The target was the glycine cleavage system H protein.

Target sequence: MPSELYVSREVKVFLGGKTAPSELLDYLYPRLAEIDKEAAEQMQGEFSGCVFSIADLSAQAFANVYGWILEAAEKSEWIKPYKADLKTALEADPRFKPV

Starting binder sequence: MKKLRRKIKKLNKKFIKKVKKIIKENGAEKDEDFKEFLGNVKAYAKRALKKAAKAKSEKKLEKLQKRVISFQAILADFLLDMVKDYLEEKKKNQ

This is the structural model for those sequences.
């Protein structure tokens, strides 16, 4: 079964099998929980095996998660193949604010 | 607060029933991907009900209800894409 990260309801990124979204959540949860535990618990709760969603993250939470997603993609062989697609989808999102 | 917890329970029960109906109507009950998806939907529902039981304010329950509805919409879109691909694969193999 293919795995998807939903950046929004209409914008999704293929992540291969279920290992990549699981590793991504494991990278994101503790980092987000340190600064916004409620957002981290929300994000963890919007995960269902092969389907992971960050569609409902606030703009502030999204800004943090953007950087961590790209870091995870550099560190994990399971996520790395999708880094370019992840970057494109995240940077197209209205919550994205280039620095 | 009991009323909102019942609404969340009903939302999950109705969604699981809808997912089962869609899988059955498309002849996909024995497909391993559809079995796994249904199991994931059921597991999500259990986690959502545990959160509803632990919520200590009506505001937290209202937020949870909205998020359940939103994520069910995403799961439904994912399921419909699975069904589309499944039916296209069946046509190619006829």
């Amino acid at each position: 079964m293919p795995s998807e990260l939903y950046v929004s309801r209409e914008v999704k990124v293929f992540l291969g099998g279920k290992t990549a979204p699981s590793e991504l959540l494991d990278y994101l949860y503790p980092r987000l929980a340190e600064i916004d535990k409620e957002a981290a618990e929300q994000m963890q709760g919007e995960f269902s095996g092969c389907v992971f969603s960050i569609a409902d993250l606030s703009a502030q939470a999204f800004a943090n998660v953007y950087g961590w997603i790209l870091e995870a993609a550099e560190k994990s062989e399971w996520i790395k193949p999708y880094k370019a697609d992840l970057k494109t989808a995240l940077e197209a999102d209205p919550r994205f604010k280039p620095v | 607060m009991k009323k909102l917890r019942r609404k969340i329970k009903k939302l999950n029960k109705k969604f699981i029933k809808k997912v089962k109906k869609i899988i059955k109507e498309n002849g996909a009950e024995k497909d391993e991907d559809f079995k796994e998806f249904l199991g994931n939907v059921k597991a999500y529902a259990k986690r959502a009900l545990k959160k509803a039981a632990k919520a200590k304010s009506e505001k937290k329950l209202e937020k949870l209800q909205k998020r359940v509805i939103s994520f069910q919409a995403i799961l439904a879109d994912f399921l419909l894409d699975m069904v589309k691909d499944y039916l296209e694969e069946k046509k190619k193999n006829q």

All structures and effects on binding were obtained by computation, not by experiment.

## Candidate 1

The starting design, the initial baseline, received F71→D and F78→I in helix 3. Binder F71 had rested against target E46, F47, S48, V51 and S53, and F78 against M1, E4 and V51. Here the replacements sharply lowered predicted binding. No reliable complex emerged, perhaps because both aromatic anchors were gone and a charge faced a partly nonpolar surface.

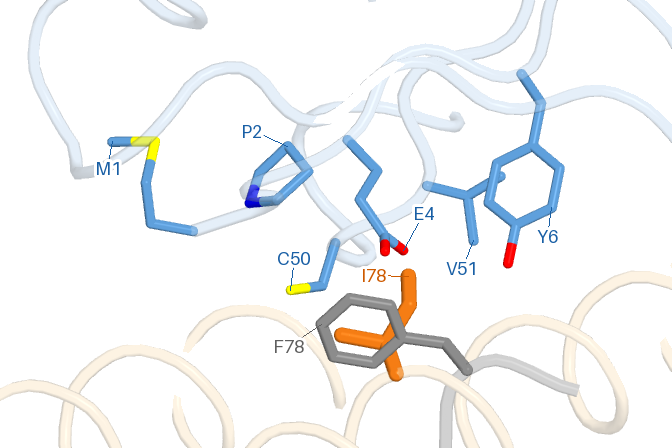
F78→I is shown near target M1, E4 and V51, with the old side chain gray, the new one orange and target residues blue. Throughout, dashed lines are the polar contacts of just the one model drawn; the description keeps to bonds found in a majority of the models.

## Candidate 2

E36→F and F37→R altered helix 2, where both residues had touched target M1 and E36 had formed a salt bridge with target K18. If tested, this candidate would be expected to fall far behind the baseline. F36 retained M1 and R37 hydrogen-bonded to target S48, which apparently did not offset losing the bridge and the contacts of binder positions 37 and 78 with M1.

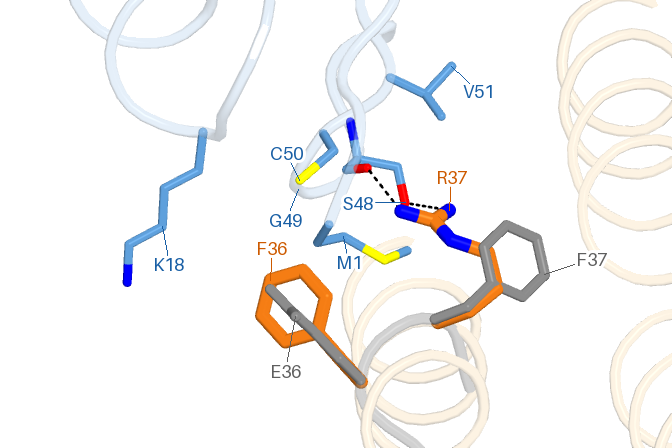
E36→F and F37→R are shown with target M1, K18 and S48.

## Candidate 3

R67→K and S70→K changed helix 3 residues that had hydrogen-bonded to target Q42 and D56, respectively. The computed effect on binding was strongly unfavorable. The binder could not be placed with confidence, so contacts offered no explanation, although lysine cannot reproduce arginine's hydrogen-bonding geometry.

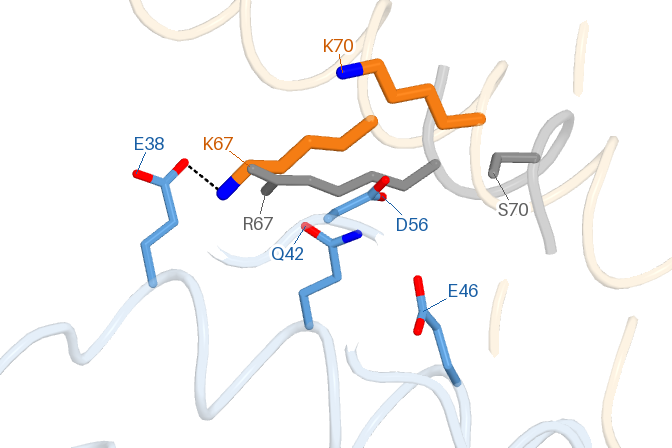
R67→K and S70→K are shown with target Q42, E46 and D56.

## Candidate 4

F37→L and F78→W replaced phenylalanines that had both lain against target M1. Afterward, the binder was predicted to bind much more loosely. L37 only grazed M1, while W78 touched target M1, C50 and V51 and hydrogen-bonded to P2 and Y6. Binder N40, K51 and F71 lost contacts, suggesting that the bulkier ring may have shifted the helices.

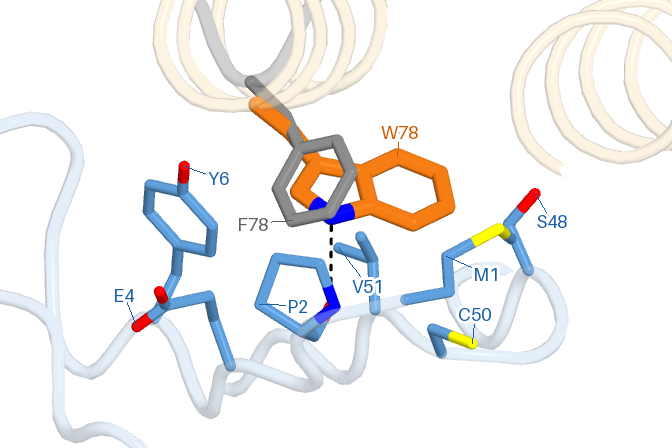
F78→W is shown with target M1, P2, Y6, C50 and V51.

## Candidate 5

L75→Q and F78→Q put amides in place of helix 3 residues that had covered target V51. The pair was modelled as strongly affinity-reducing. Q78 still met V51 and hydrogen-bonded to the target P2 backbone, but Q75 merely brushed S48, and binder K51, K63 and S70 lost polar contacts. Flexible amides probably made a poor cover for valine.

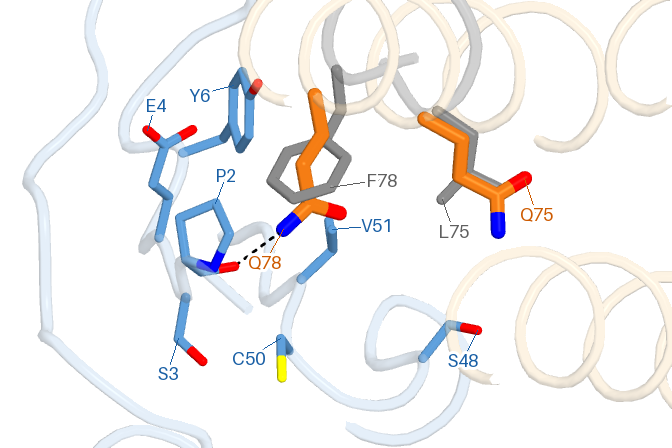
F78→Q and L75→Q are shown with target P2, S48 and V51.

## Candidate 6

L75→Y and D81→W enlarged helix 3 residues that had contacted target V51 and formed a salt bridge with target K12, respectively. In the model, this seemed to hurt binding. Y75 kept V51 and added hydrogen bonds to target E46 and S48, while W81 leaned on P2. Losing the K12 bridge and some helix 2 contacts may have outweighed these gains.

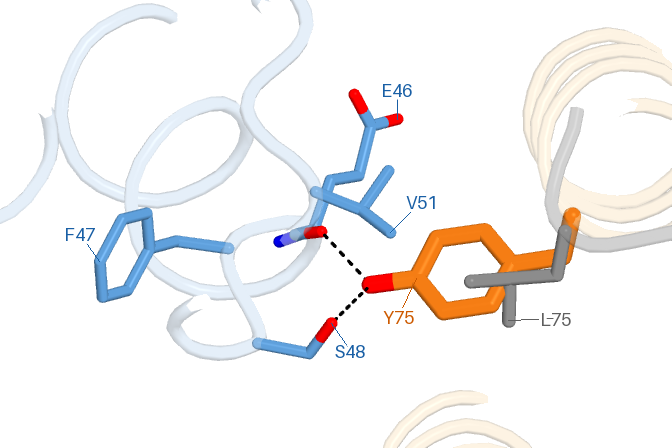
L75→Y is shown with target E46, F47, S48 and V51.

## Candidate 7

K63→V and F78→H were made in helix 3. K63 had paired with target E38, and F78 had rested on target M1, E4 and V51. Here predicted binding rose, and the candidate became the baseline. V63 made no lasting contact, whereas H78 retained E4 and V51 and hydrogen-bonded to target Y6 and the P2 backbone. A compact polar ring plausibly suited this mixed surface, though neither replacement was isolated.

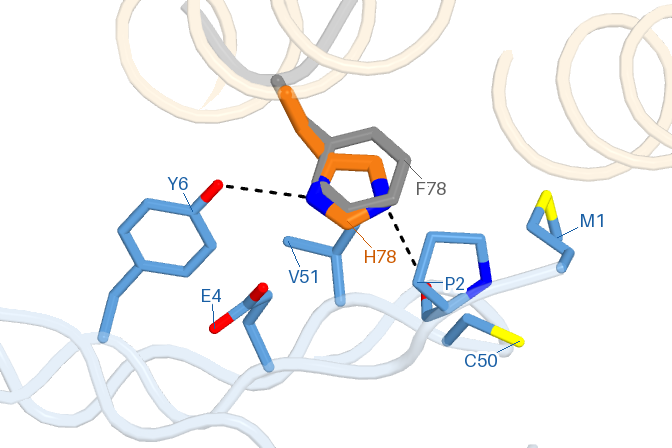
F78→H is shown with target P2, E4, Y6 and V51.

## Candidate 8

R67→E reversed a charge that had lain against target Q42 and D56, and A73→L enlarged a residue touching target R9. In a test, the pair would be expected to trail the baseline by a wide margin. E67 sat close to target E46, probably repelling it. L73 still touched R9, but binder D77 traded its R9 salt bridge for one with target K12.

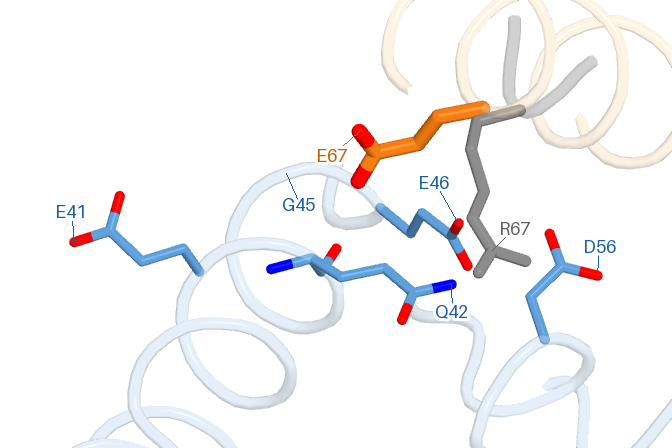
R67→E is shown with target Q42, E46 and D56.

## Candidate 9

S70→R replaced a hydrogen-bonding partner of target D56, and H78→F restored the original ring at a position bonded to target P2 and Y6. The computed effect was essentially null, and the baseline was retained. R70 formed a salt bridge with D56, while F78 gave up the hydrogen bonds but touched target M1, E4, Y6 and V51. Either both replacements were tolerated or their effects cancelled.

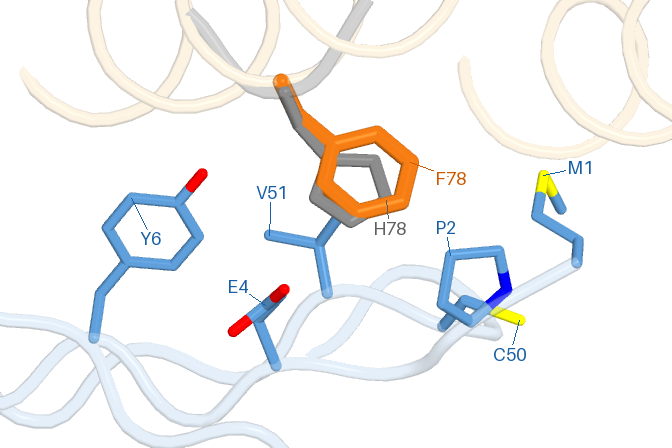
H78→F is shown with target M1, P2, E4, Y6 and V51.

## Candidate 10

N40→D and K51→R were made in helix 2, where N40 had contacted target S48 and K51 had hydrogen-bonded to the target E41 backbone. After these replacements, the binder was predicted to bind tighter, and both were carried forward. D40 kept its S48 contacts and added a salt bridge with target K18. R51 only skimmed target E41, Q42 and G45, while binder R67 gained a bridge to E46. Better charge pairing was a likely cause, although the two contributions could not be separated.

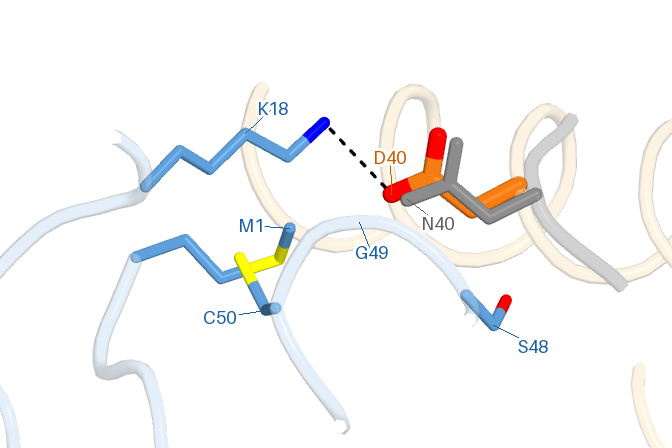
N40→D is shown with target K18 and S48.

## Candidate 11

E36→K and R47→V changed helix 2 again. E36 had touched target M1 and paired with K18, and R47 had hydrogen-bonded to the target F47 backbone. The combination was computed to be affinity-reducing. Neither new residue held a contact, and binder D40 also lost its K18 bridge. Lysine probably disrupted the acidic patch facing K18, while valine could not supply arginine's hydrogen bond.

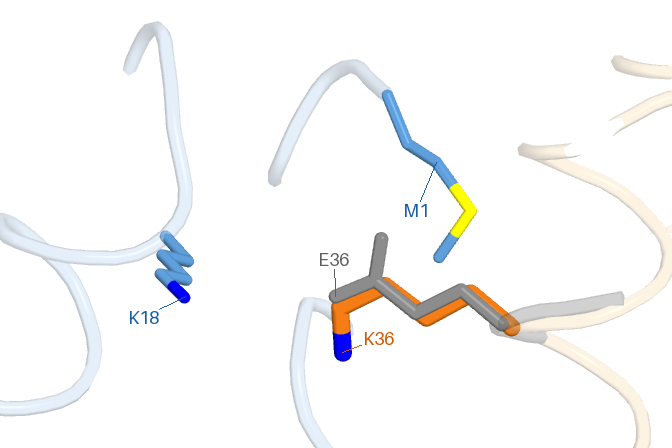
E36→K is shown with target M1 and K18.

## Candidate 12

F37→H replaced a ring that now only grazed target M1 and V51, and S70→I removed the hydroxyl bonded to target D56. This appeared to hurt modelled binding severely. H37 rested against M1 and I70 against D56. Crowding a carboxylate with a nonpolar group may have been costly, but the contacts did not fully explain so large a drop.

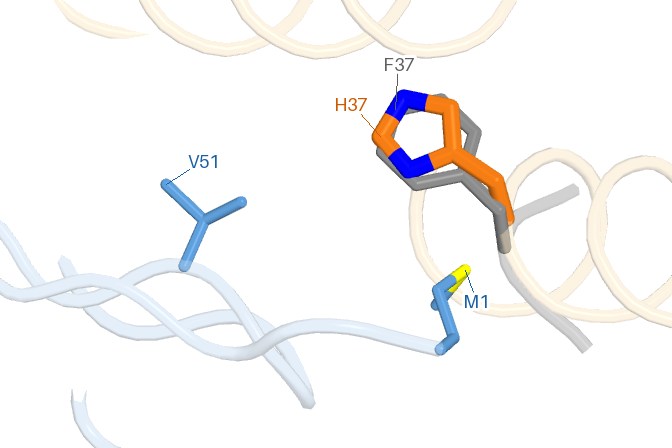
F37→H is shown with target M1 and V51.

## Candidate 13

I74→P and D81→N altered helix 3, where I74 had lain against target Y6 and R9, and D81 had paired with target K12. Here the replacements lowered predicted binding. P74 kept contact with Y6, but N81 scarcely reached K12 and binder D77 lost its R9 bridge. The missing charge pairs, and possibly helix distortion by proline, could account for the decline.

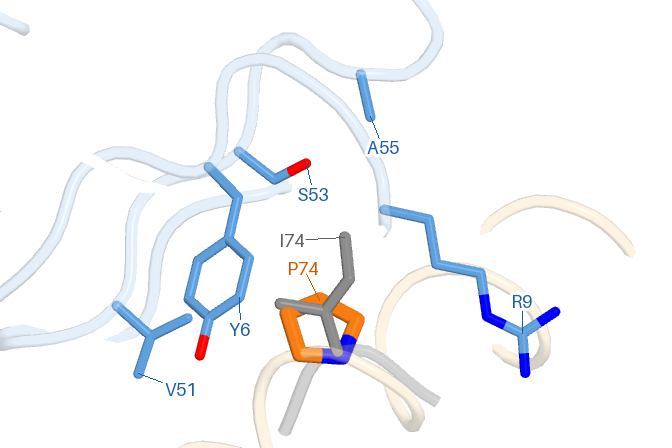
I74→P is shown with target Y6, R9 and V51.

## Candidate 14

S70→N and A76→L changed the helix 3 residue bonded to target D56 and another with no persistent target contact. If tested, the candidate would be expected to finish about level with the baseline, which was kept. N70 preserved the hydrogen bond and L76 made no lasting contact either, probably explaining the tolerance.

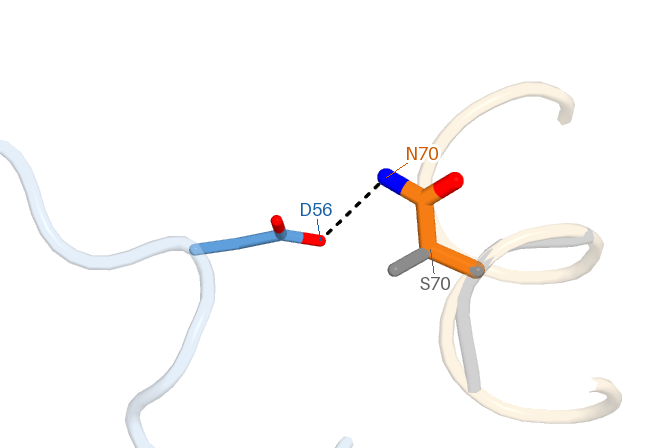
S70→N is shown with target D56.

## Candidate 15

R51→D and R67→M removed two binder arginines. R51 had skimmed target E41, Q42 and G45, while R67 had engaged Q42, E46 and D56. The predicted effect on binding was unfavorable. D51 made no sustained contact, and M67 touched only Q42, without a hydrogen bond. Less positive charge opposite this acidic region was the probable cause.

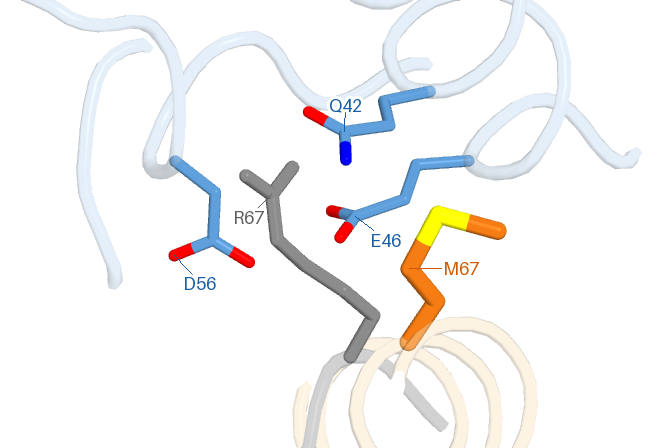
R67→M is shown with target Q42, E46 and D56.

## Candidate 16

D33→E and R47→Y replaced helix 2 residues that had contacted target M1 and the target F47 backbone, respectively. After this, the binder was expected to bind far more loosely. No trustworthy arrangement was found, leaving the cause uncertain, though tyrosine may have been a poor substitute for a long, flexible hydrogen-bond donor.

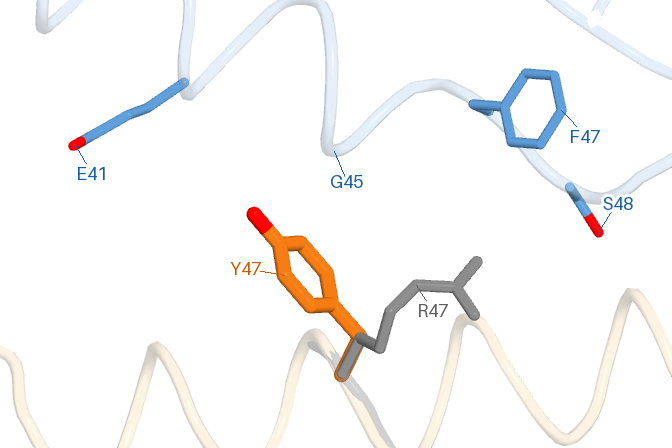
R47→Y is shown near target G45 and F47, with the variant laid onto the baseline's pose.

## Candidate 17

F37→E replaced the ring lightly touching target M1 and V51, and R67→Y replaced the arginine engaging target Q42, E46 and D56. The prediction classed the pair as affinity-reducing. E37 hardly reached M1. Y67 still lay against Q42 and D56 but lacked the Q42 hydrogen bond and E46 bridge, and binder H78 lost its bond to target Y6. These polar losses probably contributed.

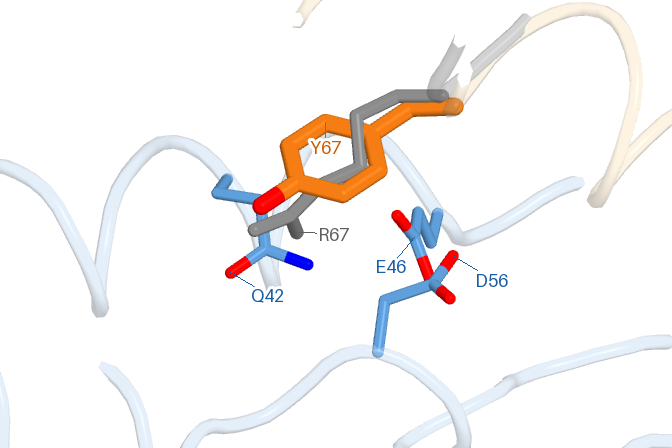
R67→Y is shown with target Q42, E46 and D56.

## Final design and target preferences

Candidate 10 was the best design overall, carrying N40→D, K51→R, K63→V and F78→H. Its interface was modelled with confidence, and its predicted binding far exceeded that of the starting design.

Final binder sequence: MKKLRRKIKKLNKKFIKKVKKIIKENGAEKDEDFKEFLGDVKAYAKRALKRAAKAKSEKKLEVLQKRVISFQAILADHLLDMVKDYLEEKKKNQ

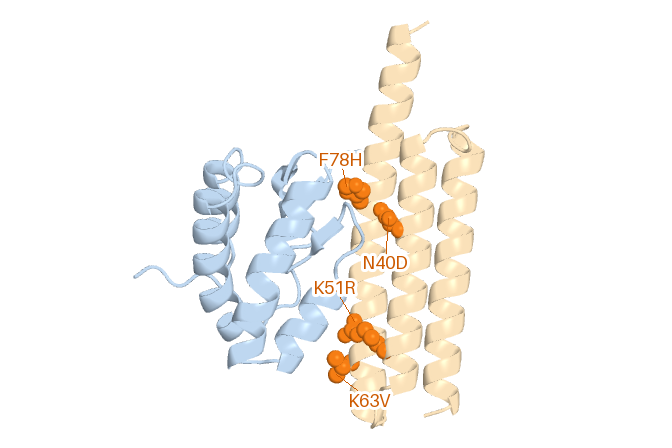
The final complex is shown with the target pale blue, the binder pale orange and the side chains differing from the start as orange spheres.

Because replacements came in pairs, preferences at single positions remained inferences. The predictions favored a largely nonpolar center on helix 3, with binder F71 over target residues 46–48, V51 and S53, I74 against Y6 and R9, and L75 against V51. Binder position 78 accommodated histidine or phenylalanine, whereas candidates with isoleucine, tryptophan or glutamine there fared far worse.

Around this center, the predictions favored complementary charges: acidic binder residues at 36 and 40 for target K18, at 77 for R9 and at 81 for K12, and arginine at 67 for Q42, E46 and D56. They also favored binder R47 for the target F47 backbone, and serine, asparagine or arginine at 70 as a hydrogen-bond donor to D56. The starting bridge to target E38 appeared dispensable.

The predictions argued against reversing or removing the favored charges, and against aspartate at binder position 71, proline at 74 or isoleucine at 70. Every candidate that replaced binder F37, R47 or R67 had weaker predicted binding, even though F37 made only light target contact.